The target was galectin from the conger eel, Conger conger (possibly a single domain of it).

Target sequence: MTVEFKNMSFKSGMELKVTGSPNKNASRFVIEVRESDENIALHFTPTFCGVIIMNSMKDGVWGEEVRSSHFPYQCLQEFVVTITFTDTAFYINLHDGHMLEFPNRLQKMRYDFIKIFDDVKVNGMDMK

Starting nanobody, numbered sequentially along the chain: QVQLVESGGGLVQPGGSLRLSCVASGFTVSTYSMNWFRQAPGKEREFVAGVLSISGITYYADSVKGRFTVSRDDAKNTVYLQMNSLKPEDTGVYYCKRDGRRNLPPLWGQGTQVTVSS

Predicted starting complex, target first:
Amino acid sequence: MTVEFKNMSFKSGMELKVTGSPNKNASRFVIEVRESDENIALHFTPTFCGVIIMNSMKDGVWGEEVRSSHFPYQCLQEFVVTITFTDTAFYINLHDGHMLEFPNRLQKMRYDFIKIFDDVKVNGMDMK
Amino acid sequence: QVQLVESGGGLVQPGGSLRLSCVASGFTVSTYSMNWFRQAPGKEREFVAGVLSISGITYYADSVKGRFTVSRDDAKNTVYLQMNSLKPEDTGVYYCKRDGRRNLPPLWGQGTQVTVSS
């Protein structure tokens, strides 16, 4: 499934809440906070081998991965991911209350594009 | 009260080294992402280096990568910036920052002057 949200005006200090369910036999799902197709501030990827992989893309070039072995997702089970950010870091609250951190390498205070794709059904998105 | 105090700035020759310290009071540094910024005369503050809270992962501006190292001493509640191979372009006021969160604004120190003179 691919869902794109354009013109979102996701600003530092706001909270992005994504509610979804991983597909049956999911391999991975992805949540991206983007400036453009070649500039991705956060590429957040739970992989169902049990690792969460995070990265960024600047001018079409992937940066250094950050990995976490804390993996609270199950196929067909609804999750909630909450994302906030500052000029220097993203803060991602996982379904079970555990928080991950990732550098805001693009250092923007606003991102207009959200993309959610691969082995997931999007049940809702809220931004406050 | 809650504050950040930078020290260790000074005048240094090109190619020299300095170590900056940022001592935190009123909160525990390891529970926040901590950053160094700098500001040259007539320019905006720019990011230099950061350390994530629990993971301790460090990250750097391209202009300082390989020359600067950020670190954290939790026992002393202090963040350091080791600056090696200094260049005139590194001249500026260096600020320590506690990153903000929802409903918590960023906290800035007063800054320490670094001058790299040719």
């Amino acid at each position: 499934m691919t869902v794109e949200f354009k013109n979102m005006s996701f600003k530092s200090g706001m909270e992005l809440k994504v509610t979804g369910s991983p597909n049956k036999n999911a391999s991975r799902f992805v949540i991206e906070v983007r400036e453009s197709d070649e500039n991705i501030a956060l590429h957040f990827t739970p992989t169902f081998c049990g690792v969460i992989i995070m990265n960024s893309m600047k001018d079409g070039v992937w940066g250094e991965e950050v990995r976490s072995s804390h993996f609270p997702y199950q196929c067909l089970q609804e999750f909630v991911v909450t994302i906030t950010f500052t000029d220097t870091a993203f803060y991602i609250n996982l379904h079970d209350g555990h928080m991950l951190e990732f550098p805001n390498r693009l250092q923007k205070m606003r991102y207009d594009f959200i993309k959610i794709f691969d082995d997931v059904k999007v049940n809702g998105m809220d931004m406050k | 009260q809650v504050q950040l105090v930078e020290s260790g700035g000074g005048l240094v020759q090109p190619g020299g080294s300095l170590r900056l310290s940022c001592v935190a009071s009123g909160f525990t540094v390891s529970t926040y992402s901590m950053n160094w910024f700098r500001q040259a005369p007539g320019k905006e503050r720019e990011f230099v280096a950061g350390v994530l809270s629990i993971s301790g992962i460090t990250y750097y501006a391209d202009s300082v990568k390989g020359r600067f190292t950020v670190s954290r001493d939790d026992a002393k509640n202090t963040v350091y910036l080791q600056m090696n191979s200094l260049k005139p372009e590194d001249t500026g006021v260096y600020y320590c920052k506690r990153d903000g969160r929802r409903n918590l604004p960023p906290l800035w120190g007063q800054g320490t002057q670094v001058t790299v003179s040719s």

All structures here were computed, and the effects on binding were predicted from those models rather than measured.

Round 1 was N35Q, for which the model expected diminished binding. The binder's N35, in CDR1, had hydrogen-bonded to the target's T88 and packed against it, whereas the variant could not be placed with confidence. Glutamine keeps the amide but adds a carbon, so it may have overshot its partner.

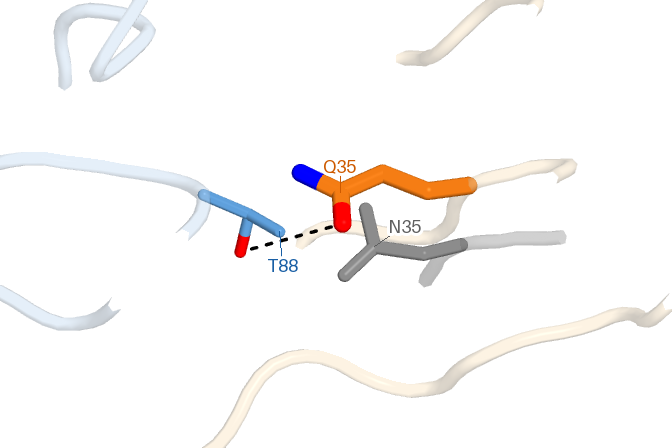
N35Q beside the target's T88, with the old side chain in gray, the new one in orange and target residues in blue. Throughout, dashed lines are the polar contacts of just the one model drawn; the text goes by what most predictions agree on, which may be fewer bonds.

Round 2 tried S55Y, and the predicted change in binding was a decrease. The binder's S55, in CDR2, had only grazed the target's E101, and with tyrosine no reliable complex emerged. Perhaps the ring lacked room, though such a faint contact explains little.

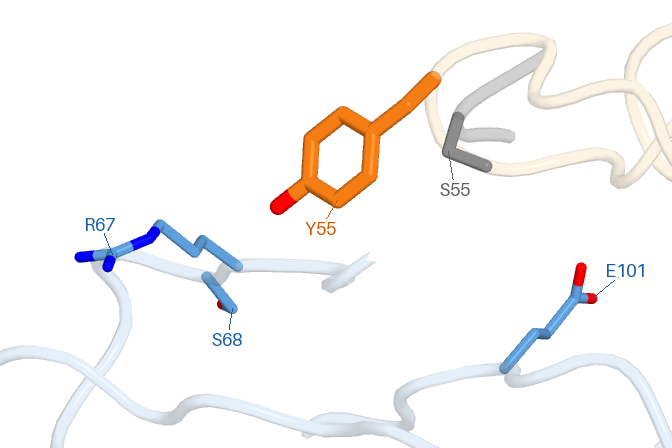
S55Y with the target's R67, S68 and E101.

In round 3, L52G on its own appeared to disfavor binding in the model. This CDR2 leucine had rested against the target's E101 and P103, and the glycine variant had no dependable pose. Removing the side chain presumably gave up that packing and loosened the loop.

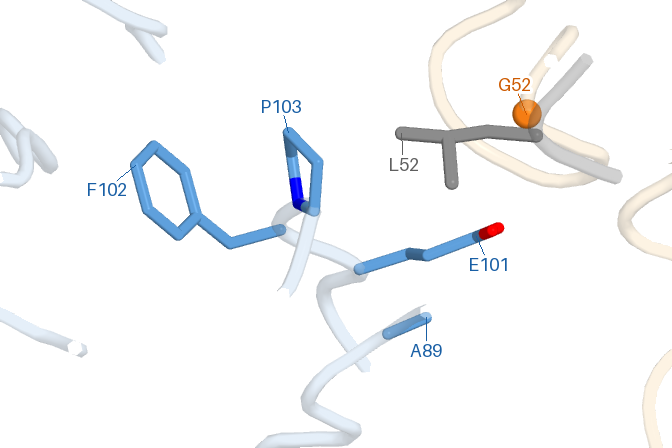
L52G with the target's A89, E101, F102 and P103.

Round 4 set S53N against the baseline, the best design so far, and the predicted advantage went to the baseline. The binder's S53, in CDR2, had hydrogen-bonded to the target's E101 through both backbone and side chain. Asparagine left the placement uncertain, possibly because its longer side chain could not reproduce that close fit.

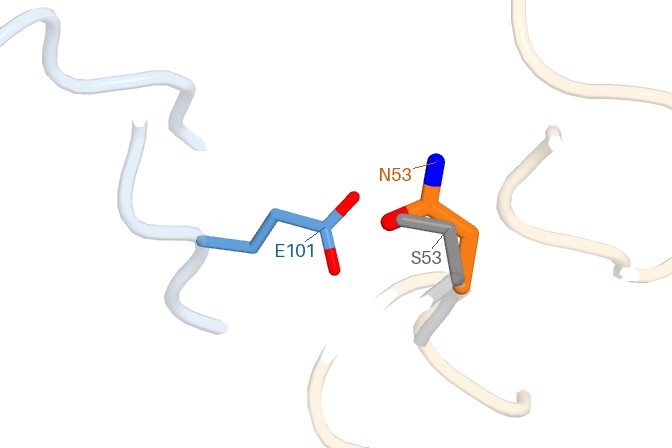
S53N beside the target's E101.

Round 5 evaluated G100L, which hurt predicted binding. The binder's G100, in CDR3, had just brushed the target's T86 and Y91, and the model found no convincing pose with leucine. A branched hydrocarbon may have been a poor neighbor for those hydroxyl-bearing residues.

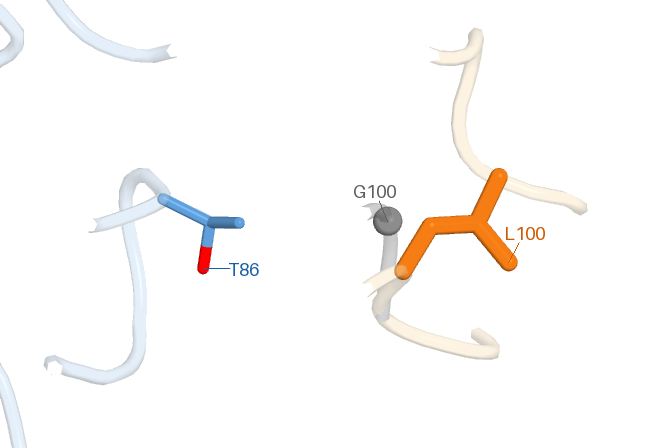
G100L beside the target's T86.

In round 6, G100H seemed to leave predicted affinity lower. Glycine's light touch on the target's T86 and Y91 again gave way to an unresolved complex. Histidine can form hydrogen bonds, but its rigid ring may have been the wrong shape here.

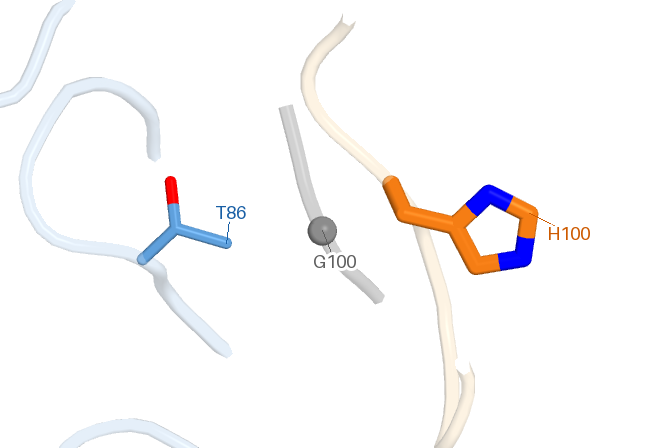
G100H beside the target's T86.

Given R102D in round 7, the model expected weaker binding. The binder's R102, in CDR3, had lain against the target's E15 and formed a salt bridge with it, and the variant gave no trustworthy pose. Reversing the charge probably turned that attraction into repulsion.

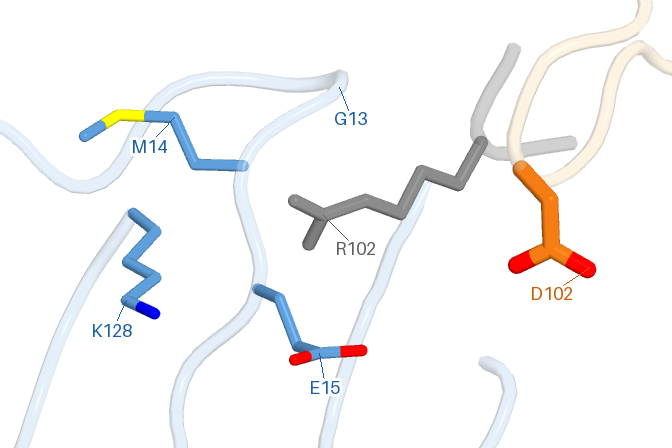
R102D laid onto the earlier design's pose, with the target's G13, M14, E15 and K128.

For Y59W in round 8, the predicted change in binding was an increase. The binder's Y59, in CDR2, had hydrogen-bonded to the backbone of the target's T88 and packed on P103. Tryptophan gave up that bond but lay against the target's T88, P103, N104, R105 and Q107. The broader ring apparently covered enough surface to repay the loss, and Y59W entered the baseline.

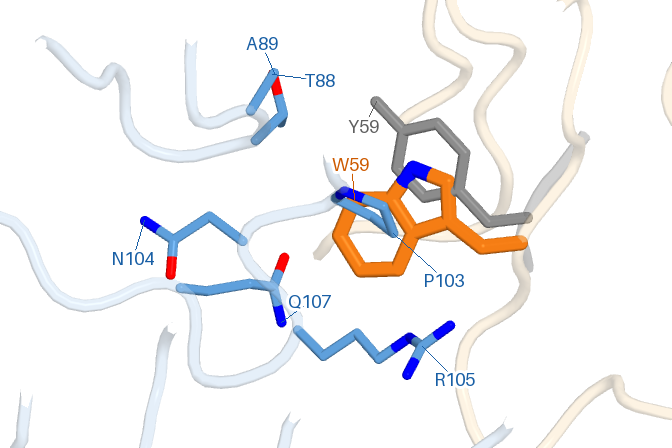
Y59W with the target's T88, A89, P103, N104, R105 and Q107.

Taken alone in round 9, I54Q appeared to work against binding in the model. The backbone of the binder's I54, in CDR2, had hydrogen-bonded to the target's E101. Glutamine kept that bond and added one to the backbone of the target's M99, so the contacts did not explain the setback.

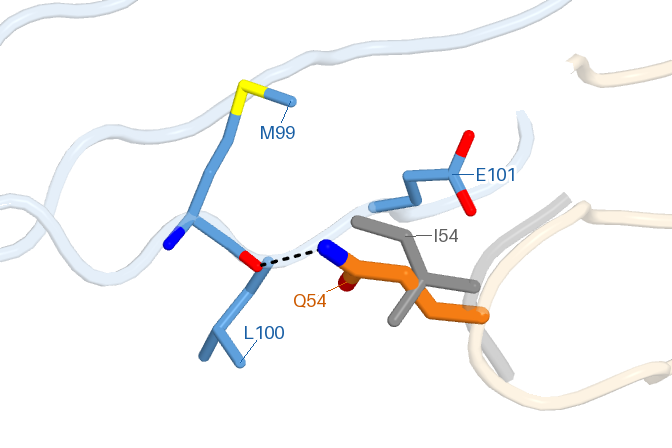
I54Q with the target's M99, L100 and E101.

Round 10 compared D99N with the baseline, which held a large predicted advantage. The binder's D99, in CDR3, had hydrogen-bonded to the target's T86, T88 and Y91 and packed on T86, despite the like charge of the target's D87 nearby. Asparagine should have relieved that repulsion, yet the model could not settle on a pose. The likely lesson is that these hydroxyl groups favored a carboxylate, which accepts hydrogen bonds at both oxygens, over a neutral amide.

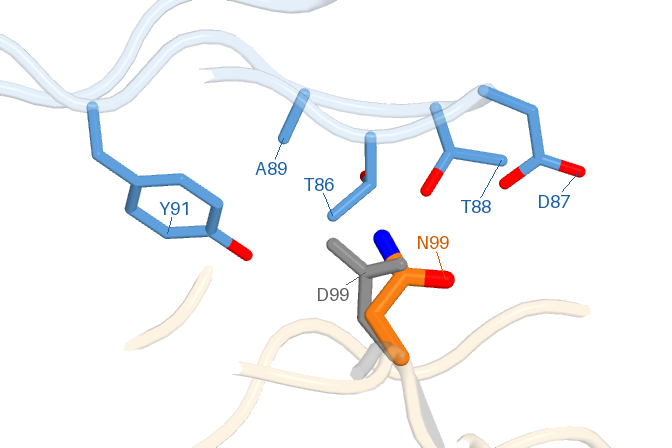
D99N laid onto the earlier design's pose, with the target's T86, D87, T88, A89 and Y91.

Round 11 evaluated L52I+S53A+I57Q, all in CDR2, which together hurt predicted binding. The binder's L52 had been packing on the target's E101 and F102, and isoleucine shifted to E101 and P103. A53 kept the backbone bond to the target's E101 but lacked serine's hydroxyl bond. The binder's I57 had packed on the target's V66, whereas glutamine merely skimmed E64, E65, V66 and R105. The lost hydroxyl and the lost hydrophobic contact were both plausible costs, but no mutation could be singled out.

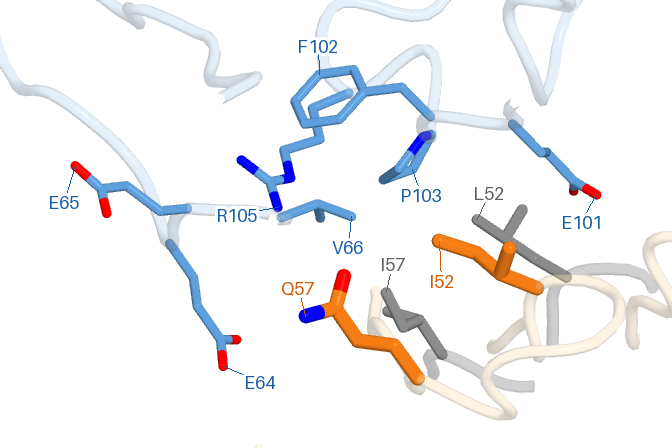
L52I and I57Q with the target's E64, E65, V66, E101, F102, P103 and R105.

In round 12, S33Y+L52S+G100T seemed to leave predicted affinity far lower. The binder's S33, in CDR1, had hydrogen-bonded to the target's Y91 and E101, while L52 had packed on the target's E101 and F102, and G100 had grazed T86 and Y91. No credible complex formed. Crowding at 33, lost packing at 52 and branching at 100 could each have contributed.

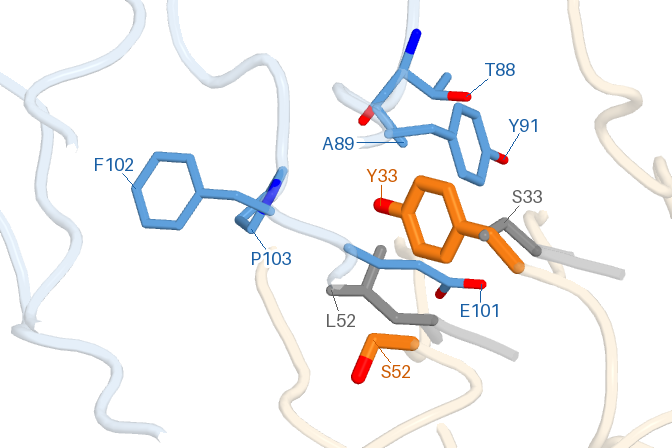
S33Y and L52S with the target's T88, A89, Y91, E101, F102 and P103.

Given R101W in round 13, the model expected essentially unaltered binding. The binder's R101, in CDR3, had made no consistent contact. Tryptophan packed on the target's E15, K17, D126 and K128, but with the nanobody in a different pose, so these were not simply additions to the old interface. The baseline stayed as it was.

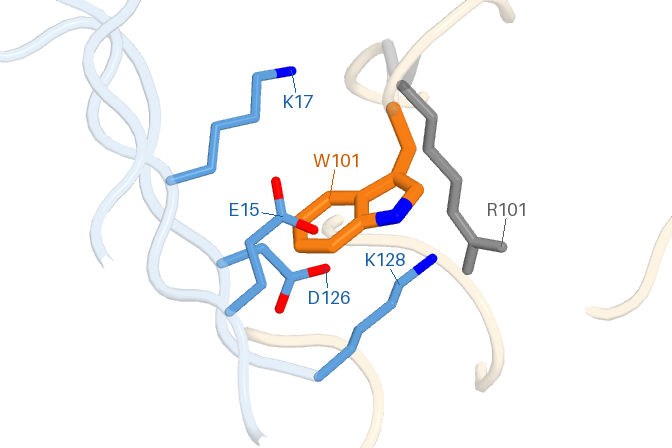
R101W with the old binder laid onto the new pose, showing the target's E15, K17, D126 and K128.

For S33V+I54Q+R101W in round 14, the predicted change in binding was a gain. At binder position 33, valine exchanged serine's hydrogen bonds to the target's Y91 and E101 for packing on A89, Y91 and E101. Q54 bonded to the backbone of the target's M99, and the backbone bond from position 54 to the target's E101 disappeared. W101, replacing the unengaged arginine, now lay on the target's Y91 and M99. Meanwhile the binder's W59 lost touch with the target's N104, R105 and Q107.

Valine and tryptophan may have jointly covered the largely hydrophobic patch around the target's Y91. Neither I54Q nor R101W had helped alone, and S33V was never tested alone, so the credit belonged to the combination. All three were carried forward.

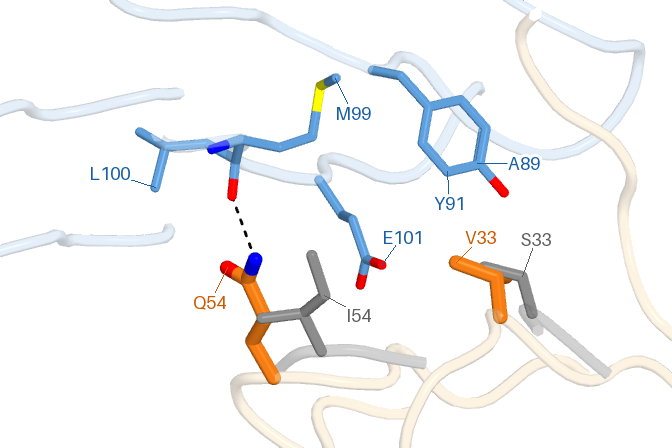
S33V and I54Q with the target's A89, Y91, M99, L100 and E101.

In round 15, N35Y by itself appeared to strongly disfavor binding in the model. The binder's N35 had still been bonded to and packed against the target's T88, and tyrosine left no well-defined pose. As with glutamine, a longer side chain seemed not to fit.

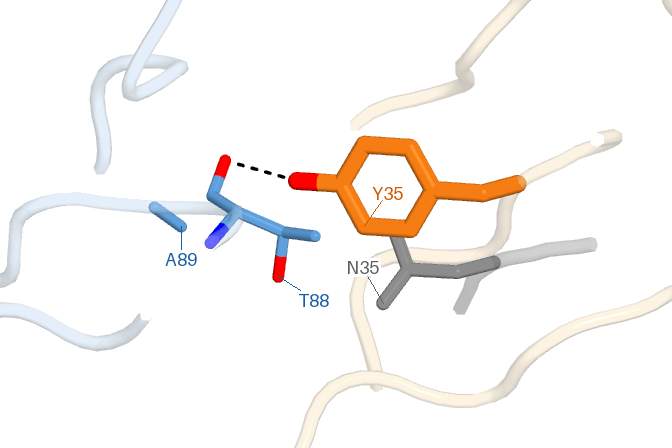
N35Y with the target's T88 and A89.

Round 16 put G100N against the baseline, and the predicted advantage went to the variant. Where glycine had only brushed the target's T86 and Y91, asparagine packed on T86. A compact polar amide may have suited this spot better than leucine or histidine, although those were tried on an earlier baseline. G100N was kept.

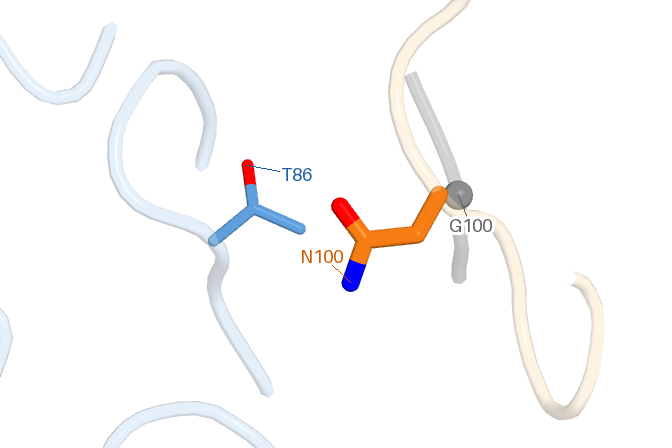
G100N beside the target's T86.

Round 17 evaluated V33M, which hurt predicted binding badly. The binder's V33 had nestled against the target's A89, Y91 and E101, and the methionine variant could not be positioned reliably. Both are hydrophobic, so length was the likelier problem, consistent with the poor showing of the variant containing S33Y.

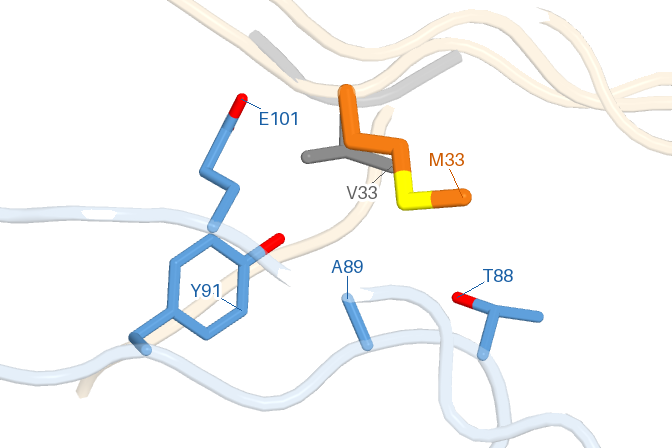
V33M with the target's T88, A89, Y91 and E101.

In round 18, Q54V seemed to leave predicted affinity lower. In this baseline the binder's Q54 made only glancing contact with the target's E101, and valine did the same. The contacts offered no explanation, and glutamine stayed.

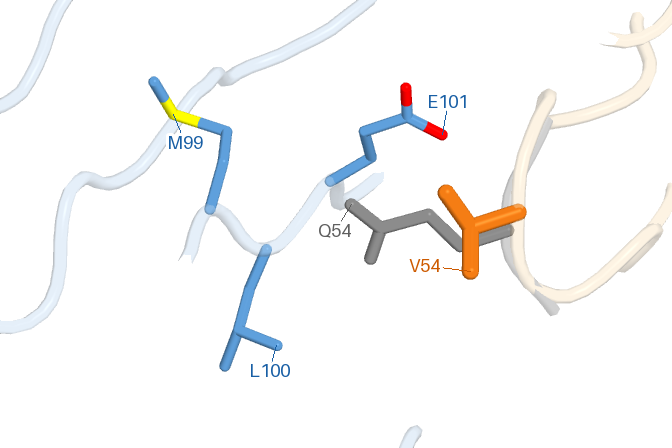
Q54V with the target's M99, L100 and E101.

The best design overall was the one from round 16, carrying S33V+I54Q+Y59W+G100N+R101W. It was predicted to bind far better than the starting nanobody, with a confidently modelled interface.

Final sequence: QVQLVESGGGLVQPGGSLRLSCVASGFTVSTYVMNWFRQAPGKEREFVAGVLSQSGITWYADSVKGRFTVSRDDAKNTVYLQMNSLKPEDTGVYYCKRDNWRNLPPLWGQGTQVTVSS

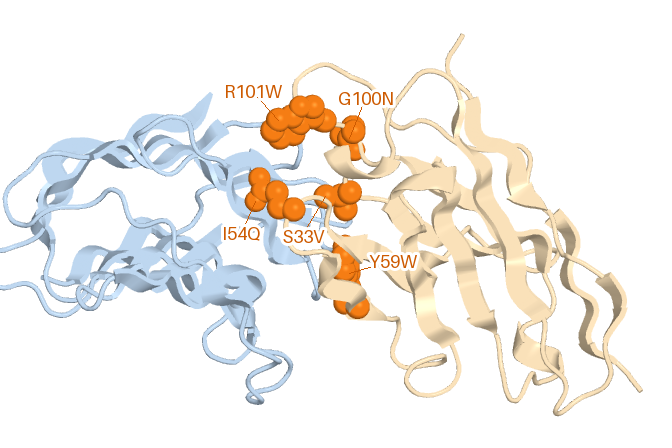
The whole final complex, with the target in pale blue, the binder in pale orange and side chains that differ from the start as orange spheres.

Around the target's T86, D87 and T88 loop, the predictions favored precise polar chemistry: binder D99 bonding to T86, T88 and nearby Y91, N35 bonding to T88, and N100 resting on T86. The binder's framework F37 and F47 also packed on T88. Salt bridges joined binder K97 to target D87 and binder D62 to target K58, though these framework and K97 contacts were never tested by mutation.

Along the target's strands, the predictions favored hydrophobic side chains of the right size. These were a small V33 against A89, Y91 and E101, W101 over Y91 and M99, L52 on E101 through P103, I57 on V66, and a broad W59 spanning T88 and P103. Among them, the binder's S53 supplied a small hydroxyl for the target's E101. Q54 was retained without a clear role.

The predictions argued most strongly against neutralizing the binder's D99 and against long or bulky side chains at 33 and 35. They also disfavored stripping the side chain from 52, asparagine at 53, tyrosine at 55, leucine or histidine at 100, and a negative charge at 102 near the target's E15.